Recognition of a RelE/ParE Family Toxin by an Antibody Fv

The target was a RelE/ParE family toxin from a type II toxin-antitoxin system.

Target sequence: MFNVITHPAALNELIELPDNLRGRMARLIERLEQEGNKMKMPHSRVIGGGLFELRVGDKNIARTLYAYATGNEIYLLHAFVKKTQKTPTKAIEIARMRLKEMK

The site was mostly helical, with strands and loops at its edges. It combined a nonpolar patch with a helix rich in arginine and glutamate. The binder was an antibody Fv, numbered here sequentially along each of its chains, VH and VL.

Starting design: VH: QITLKESGPTLVKPTQTLTLTCTFSGFSLATSNGSTSWIRQPPGKALEWLASIALYDLKFYNPSLKSRLTVTKDTSKNQVVLTMTNMDPVDTATYYCARTVPIDGDYWGQGTLVTVSS VL: DIQMTQSPSSLSTSVGDRVTITCRASQDIYKNLAWYQQKPGKAPKLLIYDADTLQSGVASRFSGSGSGTDFTFTISSLQPEDVATYFCQQQLDSRNTFGQGTKLEIK

Co-folded model of the target and the binder:
Amino acid sequence: MFNVITHPAALNELIELPDNLRGRMARLIERLEQEGNKMKMPHSRVIGGGLFELRVGDKNIARTLYAYATGNEIYLLHAFVKKTQKTPTKAIEIARMRLKEMK
Amino acid sequence: QITLKESGPTLVKPTQTLTLTCTFSGFSLATSNGSTSWIRQPPGKALEWLASIALYDLKFYNPSLKSRLTVTKDTSKNQVVLTMTNMDPVDTATYYCARTVPIDGDYWGQGTLVTVSS
Amino acid sequence: DIQMTQSPSSLSTSVGDRVTITCRASQDIYKNLAWYQQKPGKAPKLLIYDADTLQSGVASRFSGSGSGTDFTFTISSLQPEDVATYFCQQQLDSRNTFGQGTKLEIK
């Protein structure tokens, strides 16, 4: 079991996801709390530099960037909708900035 | 050990509003990101999903029943509450609350039969 | 919404026979599918999750397979205690919709 801690800005982003993507992302976050580092593709992807990505693989792809902290903690950092498989550089920058705010 | 228990009236008259409560023991809704679903089963018939309440108080409803359903969470009482308006005899069913398919387990209440009759 | 279509609606067969039940999703749910067993007067019991993973404490004669939209549940050798109704359920999202069920009986 992991303790999932959501950055306040990421919480707003999750709530604002389109309805169908929001339900799928909510389910993945529940799984992340239980599986943690056992979660792999297609549901989780390694981004690098300590970042990971939850993936909802539909026409309107939703992603949540997250990182592990000490003591079985996971920080949820940035949620967004992307039409392609590639994670935008700006999304990674936002997640890294928010990670610094939570450490 | 985690348990779920449904409570509420067992007999409801047509047009009345049904309120059912799912009470959790063995974990806290205040600190859990899990989701709770309400599911019903008319006698001898299939399971029908009604509503779910998920993390961040996100709510999802069966589209054919959405106008009649409300699901809420009361973390101070460790309860999830379903309200269903304008009850009809066809709504006679066993009503379950469930935490459906966490990786480590599956938790269902024992169910409560609600009869809608004059 | 994700619709689940289960087949057959009922099945009558003999002890020791192989039983096969199918479930089809209206859209790609990957492997987010569960199989439940329900005996009269009881809540459903989870047998299989993630399409093919056996729940702890469930007999090895039960198995599941499939991904995407087409899923299969199998009992390799039917036992008398397996008389029940079986349901599939999609678990891709928080809506958790069910198939209509398959009533399994012994001749």

All structures and binding effects were model predictions, and experiments might show otherwise.

1. The first candidate put glycine in place of VH Tyr56, in CDR-H2. The tyrosine had hydrogen-bonded to target Thr6 and lain against Leu11 and Leu14. For this mutation, the model expected binding to hold, and the start remained the running best. Glycine made no steady contact, but VH Asn33, Leu58 and Lys59 found new interactions with target Val4, Leu14 and Arg22, respectively, which may have compensated.

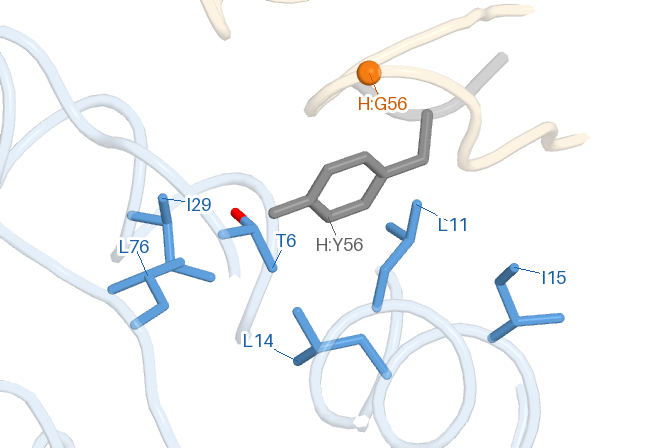
Glycine in place of VH Tyr56, with the old side chain gray, the new residue orange, and target residues including Thr6, Leu11 and Leu14 blue. Here and below, any dashes link polar atoms that lie close in one sampled model; the discussion ignores those that don't recur across predictions.

2. Glycine went in place of VH Ile103, a CDR-H3 residue that rested on target Gln34 and Glu35 and hydrogen-bonded to the former through its backbone. This was not predicted to change binding and was set aside. Glycine only grazed Gln34, a loss perhaps offset by a new hydrogen bond from VH Asn33 to target Glu33.

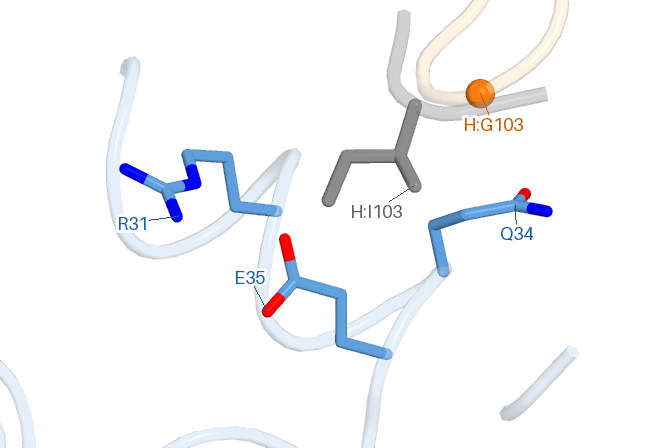
Glycine in place of VH Ile103, with target Arg31, Gln34 and Glu35.

3. This candidate had phenylalanine in place of VH Leu58, which touched target Arg22 from CDR-H2. Here predicted binding improved, and the candidate became the running best. The ring kept that contact and also reached target Leu14 and Ile15, probably because its broad face covered the nonpolar patch more fully.

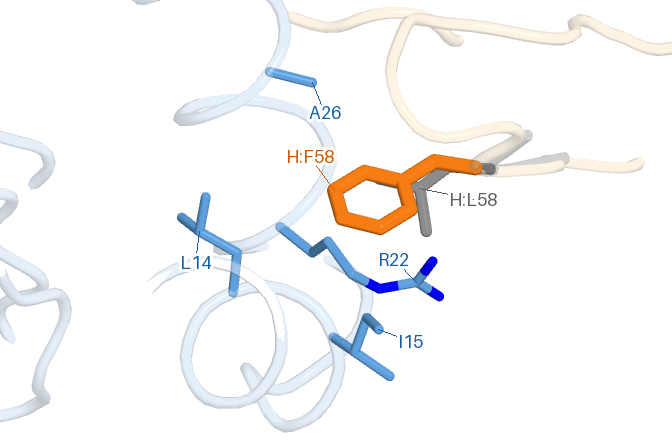
Phenylalanine in place of VH Leu58, with target Leu14, Ile15, Arg22 and Ala26.

4. On the new background, glycine again stood in place of VH Ile103, which still lay against target Gln34 and Glu35. Computed engagement was comparable to the running best, so isoleucine stayed. Glycine had no lasting contact, while neighboring VH Pro102 settled against target Glu30, Arg31 and Gln34, apparently taking over the packing.

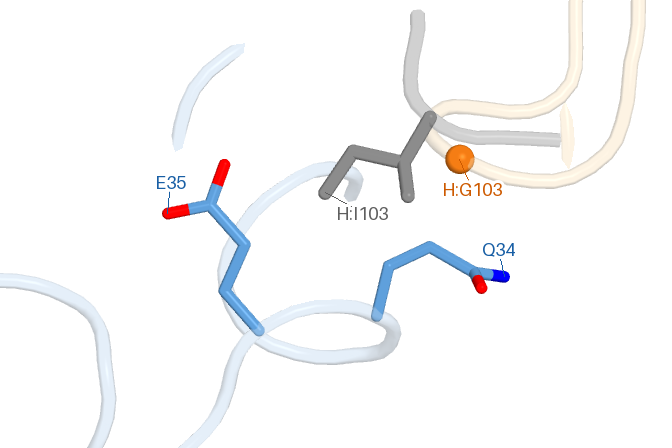
Glycine in place of VH Ile103, with target Gln34 and Glu35.

5. In CDR-H1, arginine went in place of VH Asn33, which touched and hydrogen-bonded to target Glu33. The model expected binding to stay level, and the mutation was dropped. Arginine formed a salt bridge with Glu33 and a hydrogen bond to the backbone of target Val4. The cost of ordering and desolvating a long, charged side chain may have cancelled those gains.

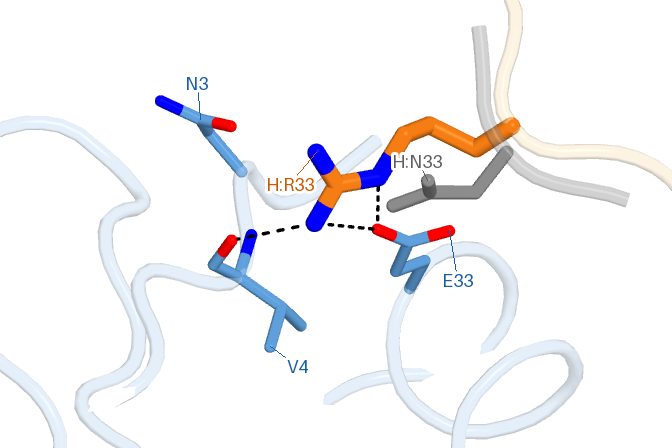
Arginine in place of VH Asn33, with target Asn3, Val4 and Glu33.

6. Asparagine in place of VH Ile103 set a polar group where isoleucine had met target Gln34 and Glu35. It made little difference to predicted binding and was not kept. Asparagine hydrogen-bonded to Glu35, and VH Pro102 again leaned on the target helix. This polar stretch seemed to accept several arrangements about equally.

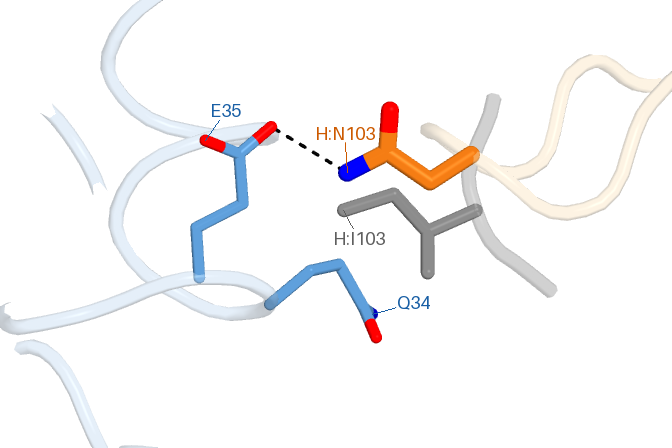
Asparagine in place of VH Ile103, with target Gln34 and Glu35.

7. Two mutations came together: asparagine in place of VH Val101, which brushed target Gln34, and aspartate in place of VL Gln91, in CDR-L3, whose backbone hydrogen-bonded to target Arg27. With this pair, modelled binding improved, and both entered the running best. Asn101 still only brushed Gln34, whereas Asp91 formed a salt bridge with Arg27. Charge pairing was a plausible cause, but neither mutation was tested alone.

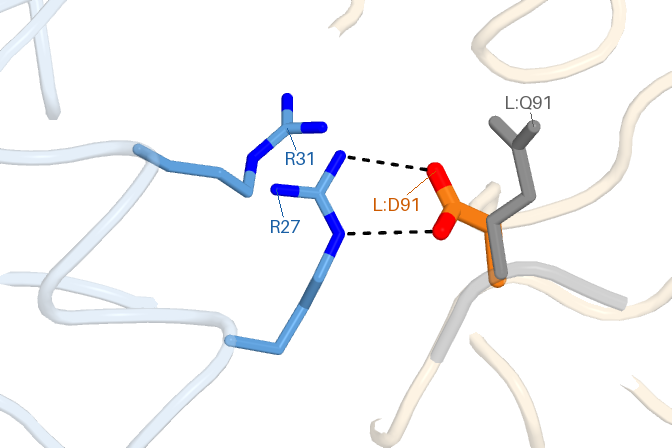
Aspartate in place of VL Gln91, with target Arg27 and Arg31.

8. Leucine returned in place of VH Phe58, whose ring covered target Leu14, Ile15 and Arg22. Predicted engagement was reduced relative to the running best, and phenylalanine stayed. Leucine reached Ile15 and Arg22 but not Leu14, suggesting that it fitted the patch less completely.

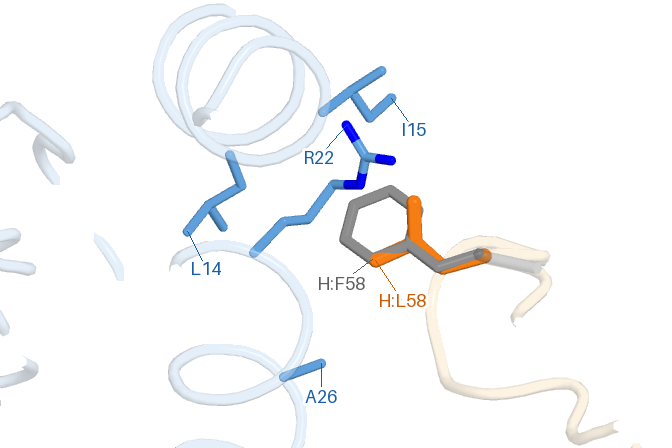
Leucine in place of VH Phe58, with target Leu14, Ile15, Arg22 and Ala26.

9. This candidate carried leucine in place of VH Tyr56, the partner of target Thr6, Leu11 and Leu14. For leucine, the model expected binding to fall, so tyrosine was retained. Only the Leu11 contact survived, and other contacts shifted, with VH Ser35 losing its backbone hydrogen bond to target Glu30. Lost tyrosine contacts could not alone explain the result, since glycine had been tolerated, although on an earlier background.

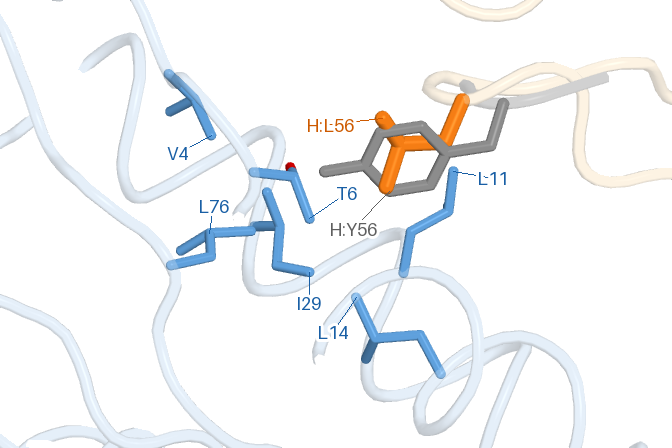
Leucine in place of VH Tyr56, with target residues including Thr6, Leu11 and Leu14.

10. Threonine went in place of both VL Asn32, which skimmed target Arg31 and His43, and VL Ser94, which skimmed target Gly23, Ala26 and Arg27. The pair was predicted to leave binding much as it was, and neither was adopted. Thr94 fitted against Gly23, and VL Asp91 gained a salt bridge with Arg31. Target Asp58 lost its hydrogen bond to VL Tyr30 but escaped the like charge of VL Asp28. These changes may have balanced.

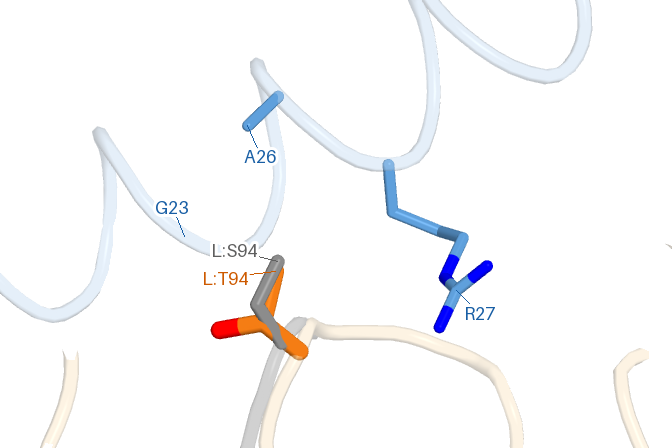
Threonine in place of VL Ser94, with target Gly23, Ala26 and Arg27.

11. Glycine was tried once more in place of VH Ile103, removing the side chain beside target Gln34 and Glu35. On this background, computed binding was essentially unaffected, and the running best stood. Glycine held no steady contact, but target Arg31 gained packing from VH Pro102 and a salt bridge from VL Asp91, again suggesting compensation.

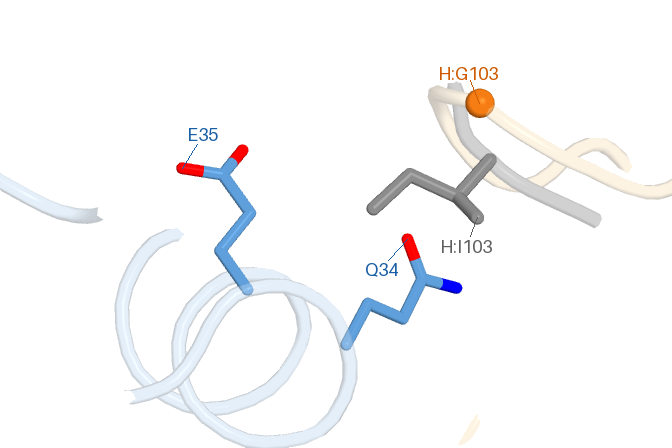
Glycine in place of VH Ile103, with target Gln34 and Glu35.

12. Serine went in place of VH Asn101, which had only marginal contact with target Gln34. Modelled engagement was similar to the running best, which kept asparagine. Serine made equally slight contact with target Arg27, so the amide appeared dispensable, though the earlier removal of valine might still have mattered.

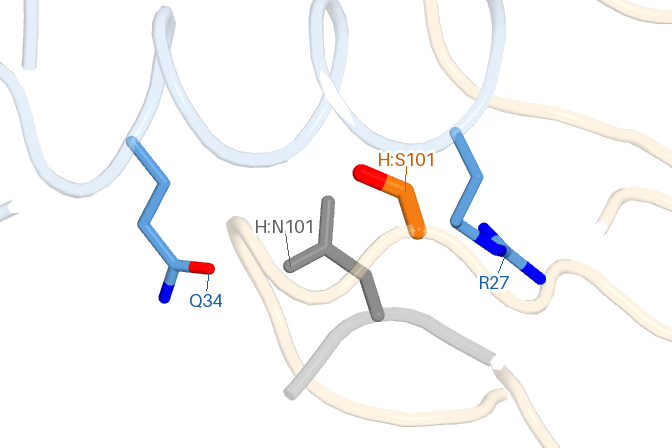
Serine in place of VH Asn101, with target Arg27 and Gln34.

13. In CDR-H2, isoleucine went in place of VH Leu55, which sat against target Ala26 and Ile29. The model expected binding to rise, and this candidate became the running best. Isoleucine kept Ala26 and exchanged Ile29 for target Glu30, to which its backbone also hydrogen-bonded. VL Asp91 added a salt bridge with target Arg31. Branching closer to the backbone may have seated the loop better against the helix.

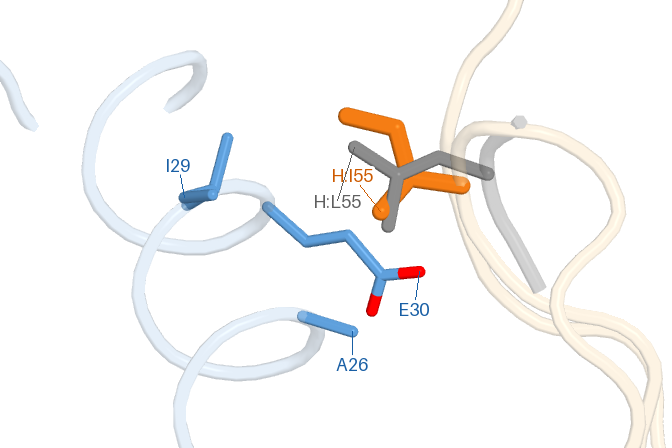
Isoleucine in place of VH Leu55, with target Ala26, Ile29 and Glu30.

14. Methionine stood in place of VH Phe58, which spanned target Leu14, Ile15 and Arg22. It was predicted to hurt binding and was discarded. Methionine touched the same residues, although VH Ile55 lost its packing against target Glu30. A flat, rigid ring probably suited this surface better than a flexible chain.

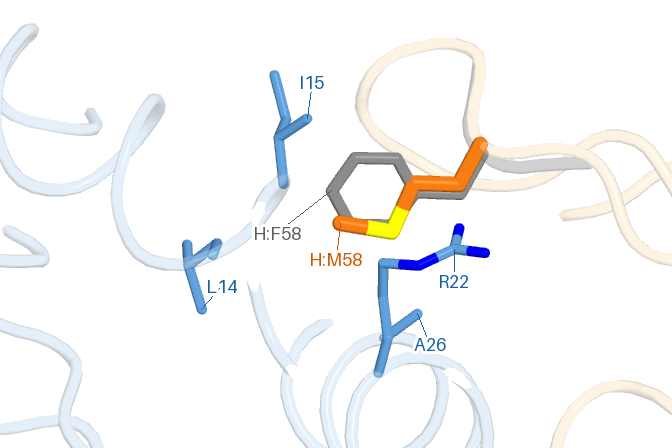
Methionine in place of VH Phe58, with target Leu14, Ile15, Arg22 and Ala26.

15. This candidate had histidine in place of VH Ile55, which adjoined target Ala26 and Glu30. In this case predicted binding suffered greatly, and isoleucine stayed. Histidine kept no stable contact with the target. Its polar ring probably could not occupy a space that had accepted both aliphatic residues.

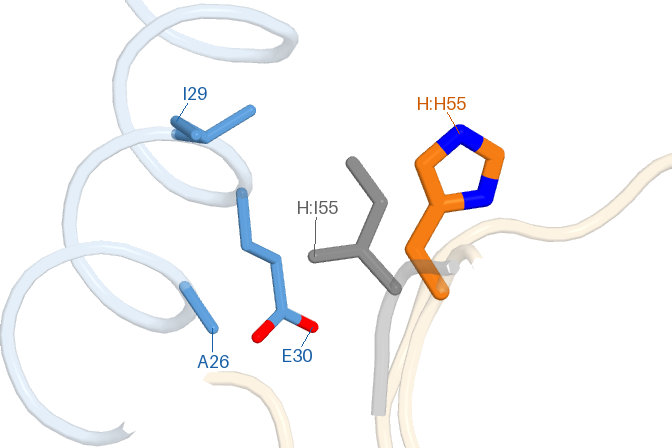
Histidine in place of VH Ile55, with target Ala26, Ile29 and Glu30.

16. In CDR-L3, phenylalanine went in place of VL Arg95, the salt-bridge partner of target Asp19. Expected engagement was comparable to the running best, and arginine remained. The ring only grazed target Asp19 and Gly23, while VH Phe60 gained contact with target Ala26 and the backbones of VL Ser94 and target Gly23 formed a hydrogen bond. The salt bridge may have been worth little, or these gains may have replaced it.

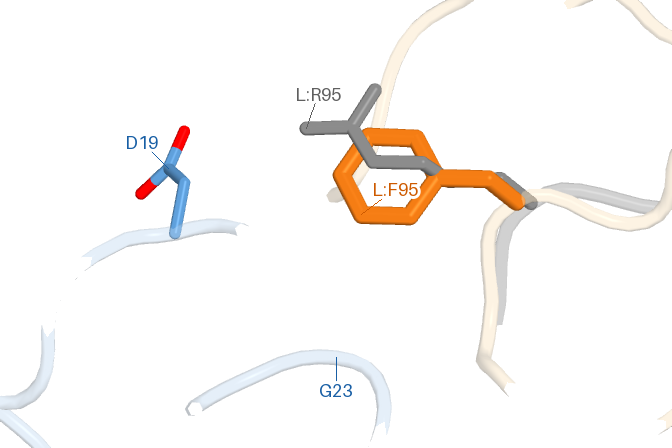
Phenylalanine in place of VL Arg95, with target Asp19 and Gly23.

The best design overall was candidate 13, which differed from the start by VH Ile55, Phe58 and Asn101 and VL Asp91. It was predicted to bind far better than the start, and its interface was modelled with confidence.

Final design: VH: QITLKESGPTLVKPTQTLTLTCTFSGFSLATSNGSTSWIRQPPGKALEWLASIAIYDFKFYNPSLKSRLTVTKDTSKNQVVLTMTNMDPVDTATYYCARTNPIDGDYWGQGTLVTVSS VL: DIQMTQSPSSLSTSVGDRVTITCRASQDIYKNLAWYQQKPGKAPKLLIYDADTLQSGVASRFSGSGSGTDFTFTISSLQPEDVATYFCQQDLDSRNTFGQGTKLEIK

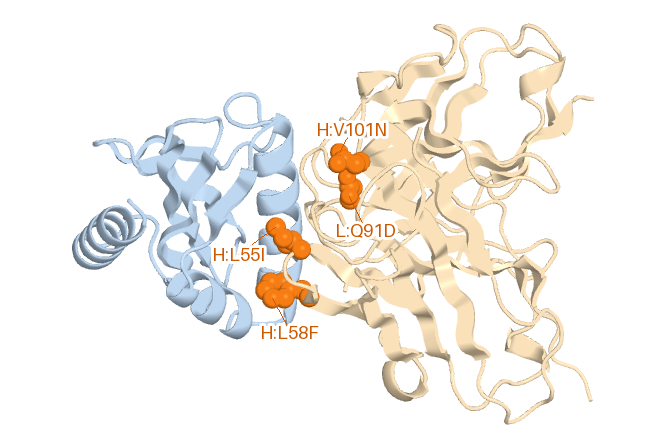
The final complex, with the target pale blue, the binder pale orange, and side chains differing from the start as orange spheres.

The predictions favored closely fitted nonpolar side chains in CDR-H2: isoleucine at VH 55 against target Ala26 and Glu30, and phenylalanine at VH 58 across target Leu14, Ile15 and Arg22. At VH 56, beside target Thr6, Leu11 and Leu14, they preferred tyrosine to leucine, although glycine was tolerated in the starting design. They also favored aspartate at VL 91, facing target Arg27 and Arg31, together with a small polar residue at VH 101, without separating their contributions.

Mutations at VH 33 and 103 and VL 32, 94 and 95 left predicted binding about level, even when a salt bridge was made or broken. The choices to avoid, by these predictions, were leucine or methionine at VH 58, leucine at VH 56 and, above all, histidine at VH 55.